# Design review: a minibinder against a GST N-terminal domain-containing protein

The target is a GST N-terminal domain-containing protein from Gammaproteobacteria.

Target sequence: MSAEFKPVAYLKNSCPFCFKFVMFMAEAGLMDSINIVRIDGDNEEEMNRYRTLLQEKTGATASFPTVEIEPGQFSSDSEGLIQHFAALKGIDPTTLPGLAYYKENLFPAYIARFKELKALKEKFGQ

Starting minibinder: NLEDSNVSEEEAEEVLKKLKEAYEKYKELKEEYPIKPSSGLMFYFTSKYYREFKEAVKNGDFRGYRKYKAALRIAKDGIRDFLDKREFNQ

Predicted complex (target, then binder):
């Protein structure tokens, strides 16, 4: 392996998109192929530091997950990241039952509740 | 050596049509939200699979159908995620 580069995943706690990526990586047996940077989403100073870092590295507003898949090549596209790593292992990610269950049964509910909370905050000024 | 070569032409054409629609949707989203220059992995994969399947259907070759049907599902999930993530981050 000429690169010897180990991808770096920037993951935020309480992020359903991050969990989707981790669920895939775990179910595909690929957790050992990445370095994980865990970011505490409840620590504003830490979040701001990583938002700045990722904006500098990617040229875009920070989003999570973000993975450096090759030196200097970043993606925050969680479905694209799953497809990328699945292709490296030669698997079809749609056949993974744990990932499928999460994407069908919990992920949509989480997003819906987040949208409801956001709407309530806007309505009541929080 | 591909599986599932007995899919009907009608089934393959329907998936190709939807994959084209997904690709066109990604083009639209990329232009509307040009945060990074066309480097989105899902745009790349959807474009790649659409072009591959289009050529395969043109030649009457449906031996990859399962792969392209999976690609369509993944593309639709990616579009939904992109729209949700924008609202999630706002």
């Amino acid at each position: 392996m000429s690169a010897e580069f180990k991808p770096v995943a920037y993951l935020k706690n309480s992020c359903p998109f991050c969990f989707k990526f981790v669920m895939f990586m775990a179910e595909a047996g690929l957790m050992d192929s990445i370095n994980i940077v865990r970011i505490d989403g409840d620590n504003e100073e830490e979040m701001n530091r990583y938002r700045t870092l990722l904006q500098e590295k990617t040229g875009a507003t920070a989003s999570f997950p973000t993975v450096e898949i090759e030196p200097g090549q970043f993606s925050s596209d969680s479905e694209g990241l799953i497809q990328h790593f699945a292709a490296l292992k030669g698997i079809d990610p749609t056949t993974l039952p744990g990932l499928a269950y999460y994407k069908e049964n919990l992920f949509p509910a989480y997003i819906a509740r987040f949208k409801e909370l956001k709407a309530l905050k806007e309505k009541f000024g929080q | 050596n591909l599986e599932d070569s007995n899919v009907s032409e009608e089934e393959a054409e329907e998936v190709l049509k939807k994959l084209k629609e997904a690709y066109e949707k990604y083009k639209e989203l990329k232009e509307e939200y040009p945060i990074k220059p066309s480097s989105g992995l899902m745009f790349y994969f959807t474009s790649k699979y659409y072009r591959e399947f289009k050529e395969a259907v043109k030649n009457g070759d449906f031996r990859g159908y399962r792969k392209y049907k999976a690609a369509l599902r993944i593309a639709k999930d990616g579009i939904r995620d992109f729209l949700d993530k924008r609202e999630f981050n706002q």

All structures and binding outcomes here are predictions, with no experimental measurement behind them.

## The helical face

The first candidate puts methionine in place of Lys85 in the starting design, which serves as the reference until a candidate improves on it. Lys85, in binder helix 4, lies against target Phe17 and hydrogen-bonds to target Ser63 and the backbone of Phe64 and Ser76. If this substitution is made, binding is likely to be far poorer. No reliable pose emerges, and lysine stays. Methionine has similar reach but no amino group, so the lost hydrogen bonds are the probable cause.

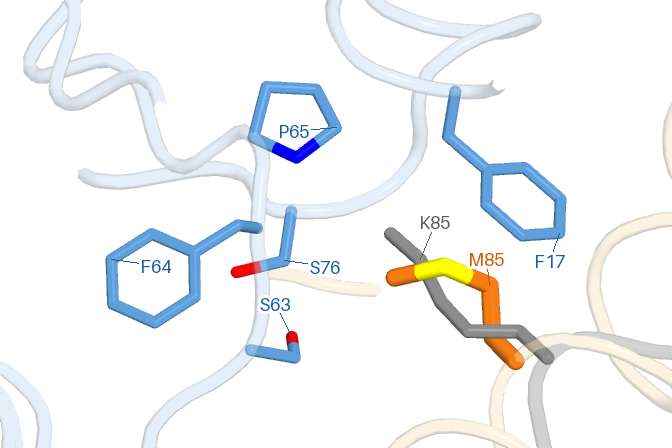
Methionine (orange) in place of Lys85 (gray), with target Phe17, Ser63, Phe64 and Ser76 in blue. Here and below, any dashes link polar atoms that lie close in one sampled model; the text counts only contacts that most of the models share.

Next comes leucine in place of Asp84, which touches target Ile111 and forms a salt bridge with target Lys115. Predicted affinity turns out lower. The binder cannot be placed with confidence, and aspartate is kept. Extra hydrophobic surface presumably does not make up for the missing charge pair.

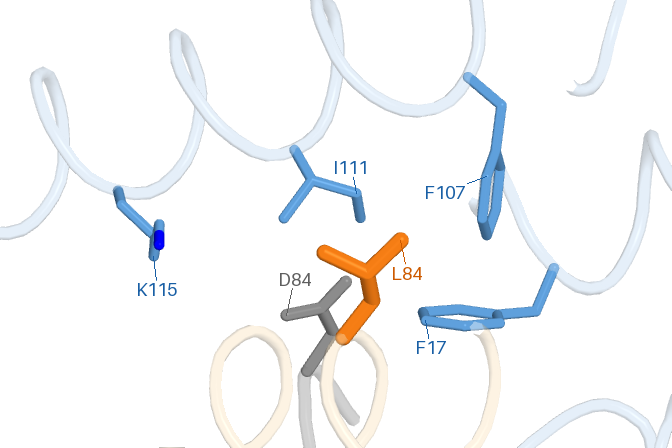
Leucine in place of Asp84, with target Phe107, Ile111 and Lys115.

Phenylalanine in place of Asp81 changes a helix 4 residue that contacts target Phe17 and Phe107 and pairs with target Lys20, close to the like charge of target Glu79. The substitution is flagged as making little difference to predicted affinity. The ring meets all of these residues and target Lys103, but the Lys20 salt bridge goes, as does the one between binder Asp84 and target Lys115. Added packing may roughly offset lost charge pairing. The reference keeps Asp81.

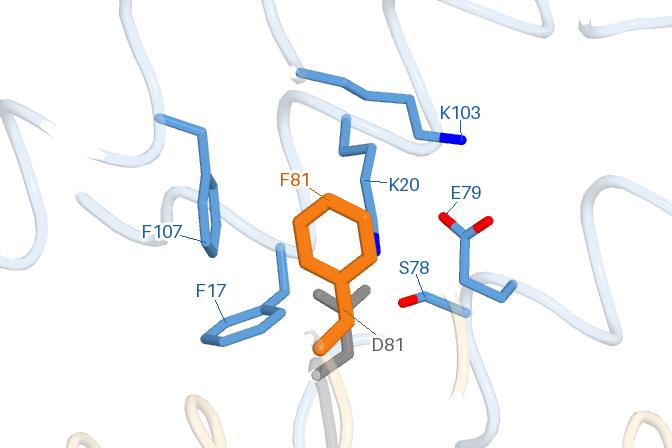
Phenylalanine in place of Asp81, with target Phe17, Lys20, Glu79, Lys103 and Phe107.

In binder helix 3, glutamine in place of Phe45 removes a ring that rests on target Gln83 and His84. If it is introduced, the expected verdict for binding is impairment. There is no dependable pose to inspect, but a flexible polar side chain probably covers this patch of target helix less well than a flat ring. Phe45 stays.

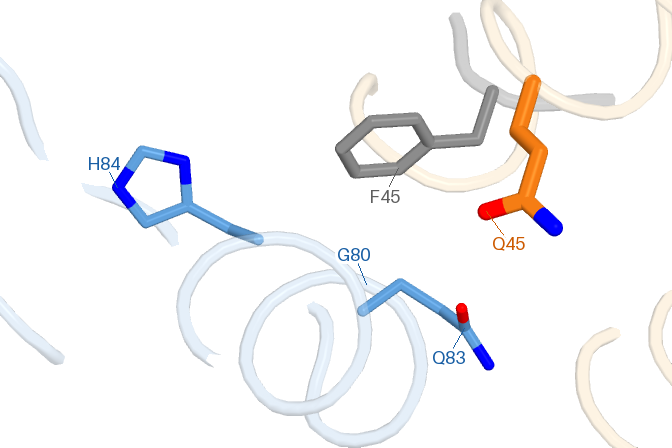
Glutamine in place of Phe45, with target Gly80, Gln83 and His84.

## The loop before helix 3 and the nearby helical positions

Leucine in place of Ser39 alters a binder loop residue with no consistent target contact. The predicted binding outlook is positive. Leucine itself only grazes target Asp77, but binder Pro37 now lies against target Ser75 and forms a backbone-to-backbone hydrogen bond with target Ser76. The benefit may therefore be indirect, through the way the loop sits. This candidate becomes the reference.

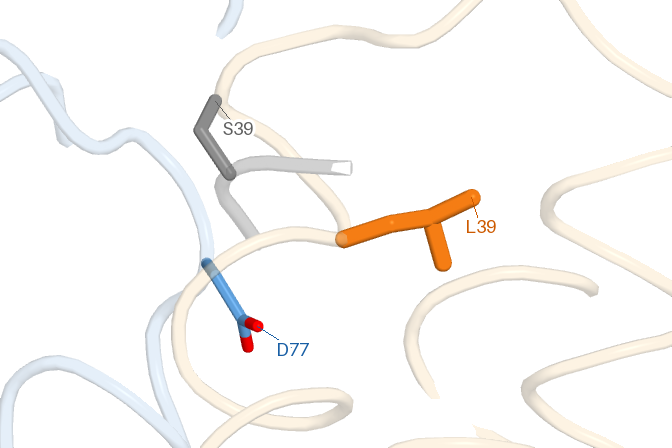
Leucine in place of Ser39 near target Asp77, with the old binder laid onto the new pose.

Serine in place of Ile74 shrinks a helix 4 side chain that touches target Gln83 and Thr94. Against this target, the substitution is modelled as favorable. Serine gives up that packing and hydrogen-bonds to target Gln83, which suggests that a small hydroxyl suits this polar spot better than a branched hydrocarbon. Ser74 joins Leu39 in the reference.

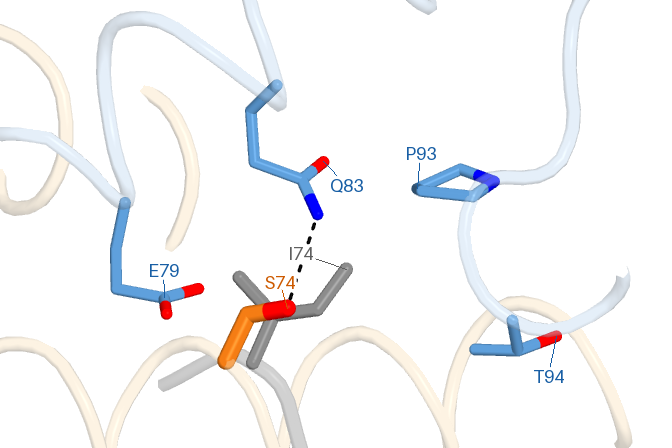
Serine in place of Ile74, with target Gln83, Pro93 and Thr94.

The next candidate has histidine in place of the binder's Asp77, which forms a salt bridge with target Lys103 while lying against the like-charged target Glu79. With this change, binding is predicted to be poorer. Histidine touches both residues and hydrogen-bonds to the lysine, and binder Arg80 gains contact with target Phe107. The salt bridge seems to be worth more than relief from the neighboring negative charge, and aspartate remains.

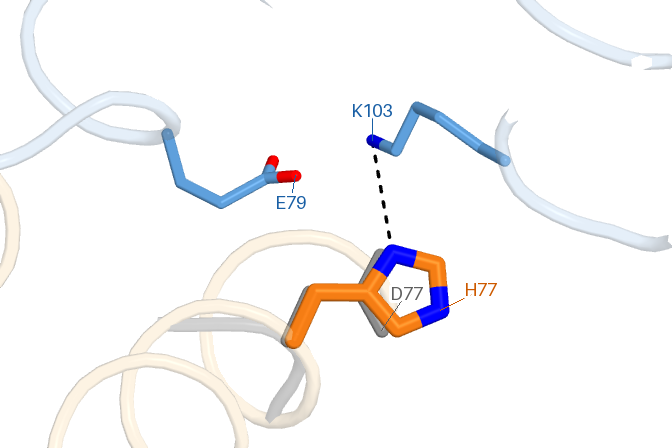
Histidine in place of binder Asp77, with target Glu79 and Lys103.

Glutamate in place of Arg80 reverses a positive charge on helix 4 that sits near target Lys20. Computed affinity comes out essentially unchanged. Glutamate could in principle pair with the lysine, but it finds no lasting partner on the target. The position appears peripheral, and the reference retains Arg80.

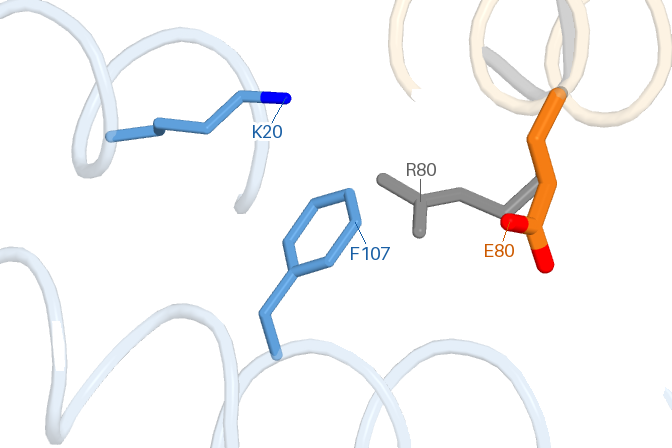
Glutamate in place of Arg80, with target Lys20 and Phe107.

Back in the loop, threonine in place of Leu39 exchanges a residue that only brushes target Asp77. The flag here is a predicted loss of affinity. Threonine makes the same faint contact, and binder Phe88 picks up target Pro16, so the contacts do not explain the loss. Leucine, favored over both serine and threonine, stays.

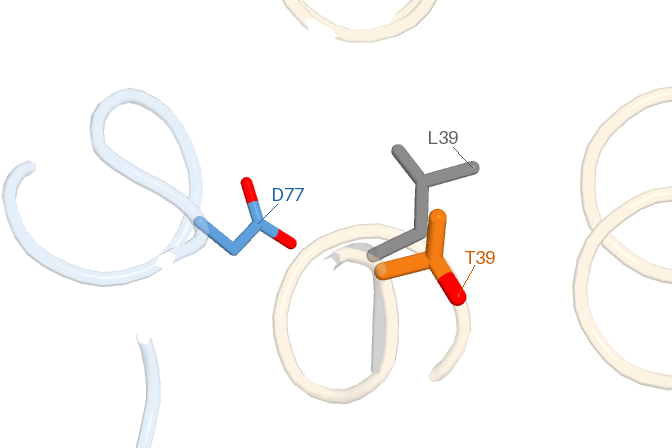
Threonine in place of Leu39, beside target Asp77.

Arginine in place of Leu41 brings a charge to a helix 3 position nestled among target Ile69, Ser75, Gly80 and Leu81. With arginine introduced, the computed verdict is impaired binding. It still touches target Ile69 and Gly80, reaches target His84 and makes a backbone hydrogen bond to target Asp77, but leaves target Ser75 and Leu81. A long, charged side chain is probably a poor match for this largely nonpolar patch. Leu41 is retained.

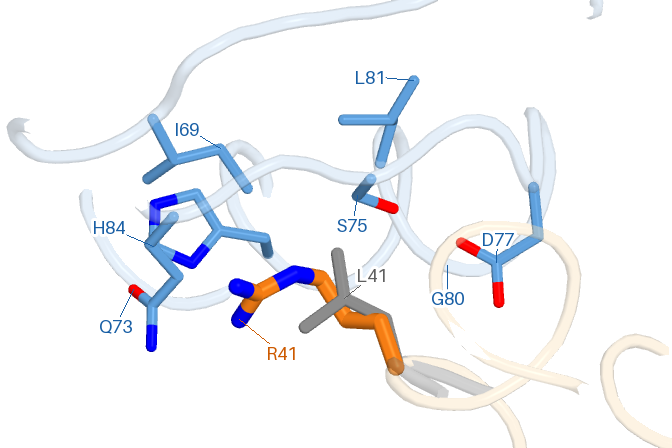
Arginine in place of Leu41, with target Ile69, Ser75, Gly80, Leu81 and His84.

Aspartate in place of Lys36 reverses the charge of a binder loop residue in marginal contact with target Ala60. The outlook for binding is predicted to be positive. Aspartate's own contact is just as slight, but binder Pro37 and Ser38 both settle against target Ser76. The short, acidic side chain may favor a loop shape that fits the target more closely. Asp36 is carried forward with Leu39 and Ser74.

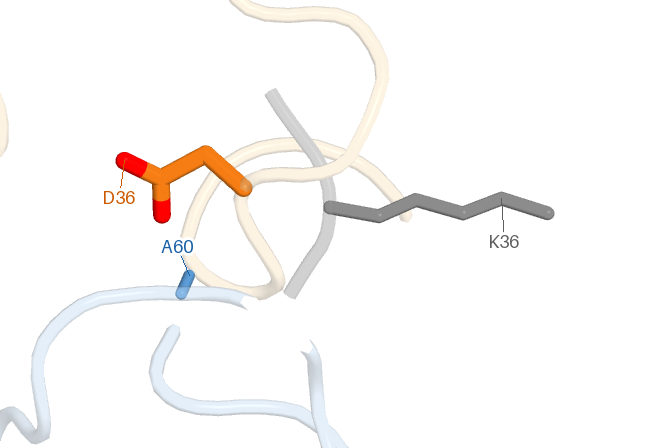
Aspartate in place of Lys36, beside target Ala60.

The same position then takes isoleucine in place of Asp36, which just skims target Ala60. The pairing with the target is modelled as strongly unfavorable. Isoleucine hardly reaches the alanine either, and binder Pro37 loses its packing against target Ser76. As none of the side chains tried here engages the target much, loop conformation is again the plausible explanation, though the visible change is small for so large a drop. Asp36 stays.

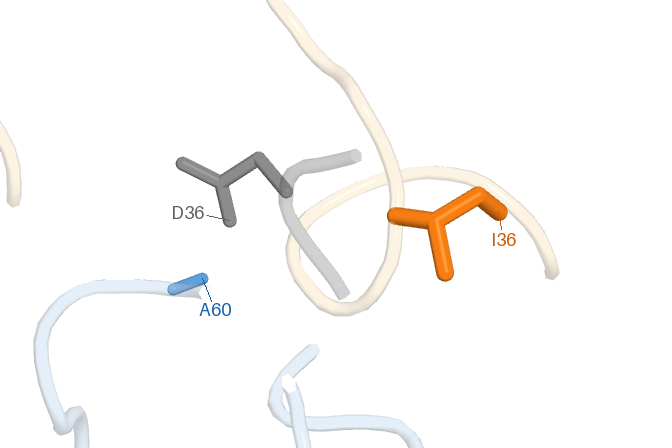
Isoleucine in place of Asp36, beside target Ala60.

## The C-terminal part of helix 4

Tyrosine in place of Asp81 replaces a residue that, in the current reference, touches target Phe17, pairs with target Lys20 and hydrogen-bonds to target Ser78, still close to target Glu79. If this substitution is made, binding is expected to be poorer. Tyrosine covers the same residues that phenylalanine does and gives up the salt bridge and hydrogen bond. The binder loop gains some contacts, while binder Pro37 and Leu41 leave target Ser75, and the leucine also loses target Ile69. The contrast with phenylalanine could reflect either the added hydroxyl or the changed reference. Aspartate is kept.

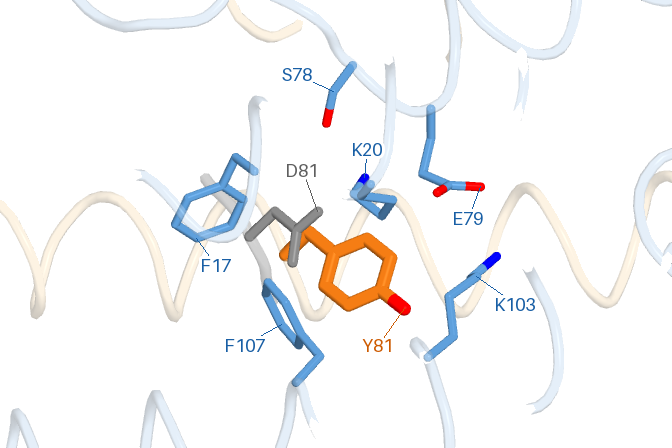
Tyrosine in place of Asp81, with target Phe17, Lys20, Ser78, Glu79, Lys103 and Phe107.

Glutamine in place of Glu87 neutralizes a binder residue that lies against target Lys118 and hydrogen-bonds to it through the backbone. Predicted affinity turns out about the same. Glutamine makes only glancing contact with target Lys115 and Lys118, suggesting that neither the charge nor close contact matters much here. The reference keeps Glu87.

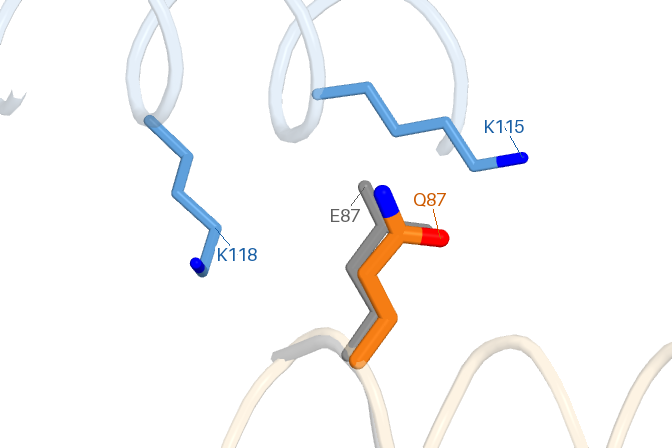
Glutamine in place of Glu87, with target Lys115 and Lys118.

## Where the loop meets helix 3

Serine in place of Pro37 removes a ring that rests on target Thr58, Ser75 and Ser76, at a position whose backbone hydrogen-bonds to that of Ser76. This substitution is flagged for a drop in predicted affinity. Serine keeps the backbone bond and adds a hydrogen bond to the same residue, but the packing disappears. Proline's ring, and perhaps its rigidity, appears to matter more than the added polar contact. Pro37 remains.

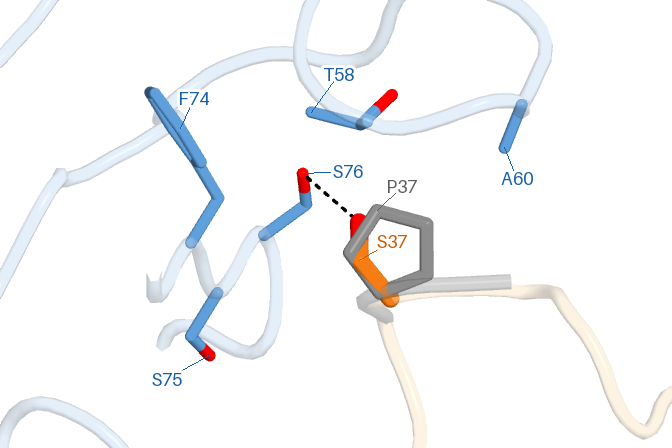
Serine in place of Pro37, with target Thr58, Ser75 and Ser76.

Isoleucine in place of Met42 changes a helix 3 residue that spans target Asp77, Glu79 and Gly80, with a backbone hydrogen bond to that aspartate. If it is introduced, the predicted verdict for binding is no appreciable change. Isoleucine preserves all these contacts, while binder Leu41 reaches target His84 and binder Ser74 bonds to target Glu79. Either nonpolar side chain seems adequate, and Met42 stays in the reference.

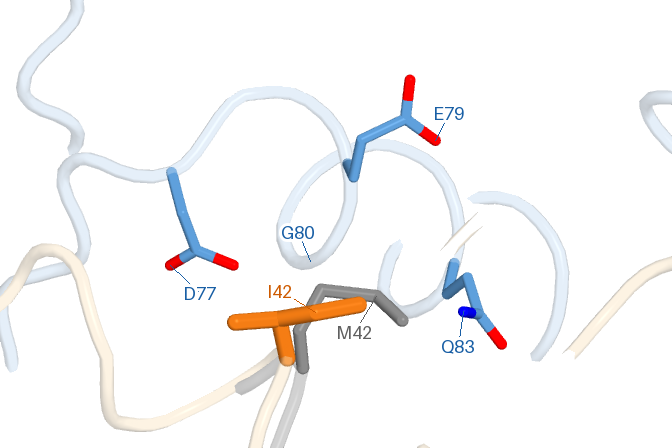
Isoleucine in place of Met42, with target Asp77, Glu79 and Gly80.

Tyrosine in place of Ile35 enlarges a binder loop residue that touches target Gly59. The modelled binding outlook is neutral. Tyrosine holds no persistent contact with the target, and binder Pro37 shifts from target Thr58 to Ala60. Isoleucine's contact apparently contributes little. The substitution is not carried forward.

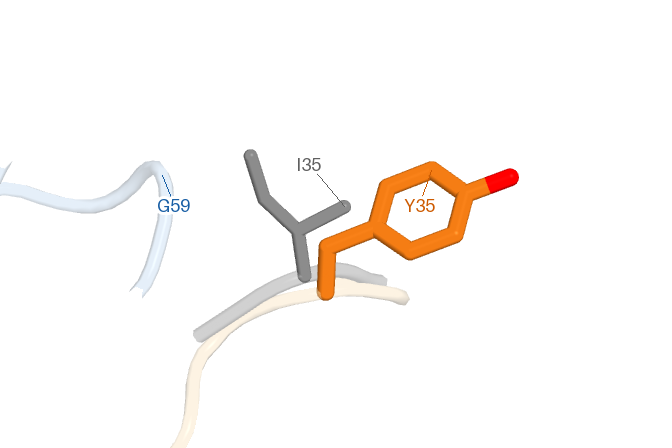
Tyrosine in place of Ile35, with target Gly59.

Asparagine in place of Leu41 puts a polar side chain of similar size where leucine meets target Ile69, Ser75, Gly80 and Leu81. Against the target, the change is predicted to be unfavorable. Asparagine hydrogen-bonds to target Ser75 and still touches Gly80, but loses target Ile69 and Leu81. Binder Lys85 also loses its bond to target Ser63. As with arginine, polar contacts seem unable to replace the nonpolar fit, and leucine stays.

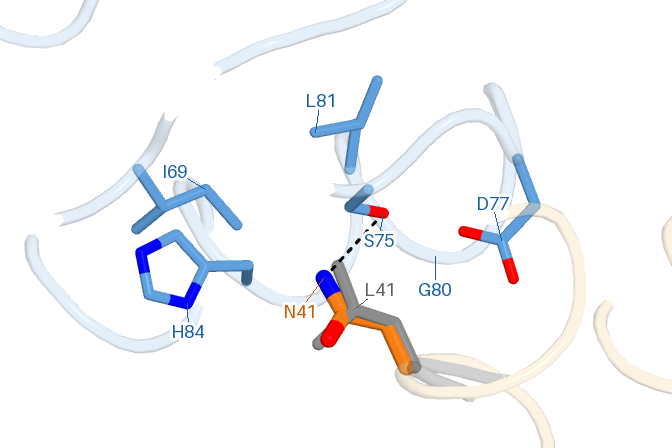
Asparagine in place of Leu41, with target Ile69, Ser75, Gly80 and Leu81.

Arginine in place of Met42 sets a positive charge where methionine lies across target Asp77, Glu79 and Gly80. With this substitution, binding is predicted to be far poorer. Arginine keeps the backbone bond to target Asp77 and hydrogen-bonds to target Gln83 and the backbone of target Glu79, yet forms no salt bridge with either acid. Contact with target Gly80 is lost, as is the bond from binder Lys85 to target Ser63. The site probably needs the close nonpolar fit that methionine and isoleucine share. Met42 is kept.

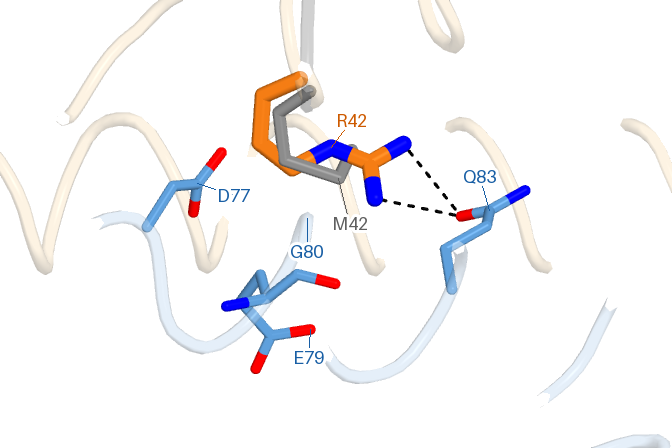
Arginine in place of Met42, with target Asp77, Glu79, Gly80 and Gln83.

## The interface as a whole

The best design in the series carries aspartate in place of Lys36, leucine in place of Ser39 and serine in place of Ile74. It is predicted to bind far better than the starting design, and its interface is modelled with confidence.

Final minibinder: NLEDSNVSEEEAEEVLKKLKEAYEKYKELKEEYPIDPSLGLMFYFTSKYYREFKEAVKNGDFRGYRKYKAALRSAKDGIRDFLDKREFNQ

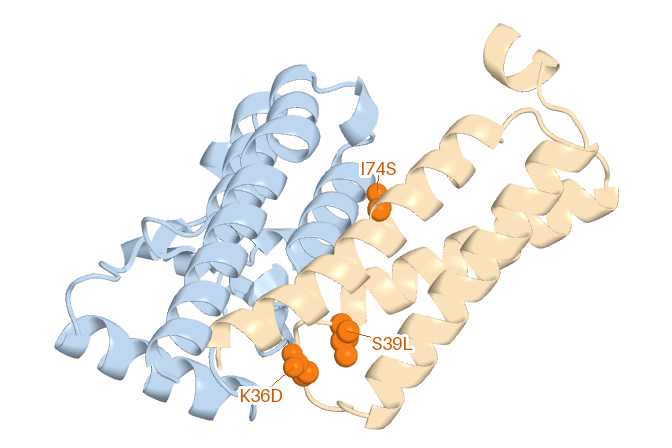
The final complex, with the target in pale blue, the binder in pale orange and the side chains that differ from the start as orange spheres.

On binder helix 4, the predictions favor specific polar partners: lysine at 85 for target Ser63 and the nearby backbone, aspartates at 77 and 84 for target Lys103 and Lys115, and a small hydroxyl at 74 for target Gln83. Neither aromatic tried at binder position 81 improves on aspartate, while positions 80 and 87 tolerate a change of charge. Binder Phe88 lies against target Phe17, Ile111, Phe114 and Lys115, though no candidate tests its importance.

On binder helix 3, they favor nonpolar packing, with leucine at 41, methionine or isoleucine at 42 and phenylalanine at 45. In the binder loop they favor proline at 37 against target Ser75 and Ser76, supported, probably indirectly, by aspartate at 36 and leucine at 39. Position 35 appears more permissive.

The largest predicted penalties come from methionine at binder position 85, isoleucine at 36 and arginine at 42. More broadly, the predictions argue against giving up the salt bridges at binder positions 77 and 84, and against trading the packing of Pro37 or helix 3 for polar side chains, even where these add hydrogen bonds.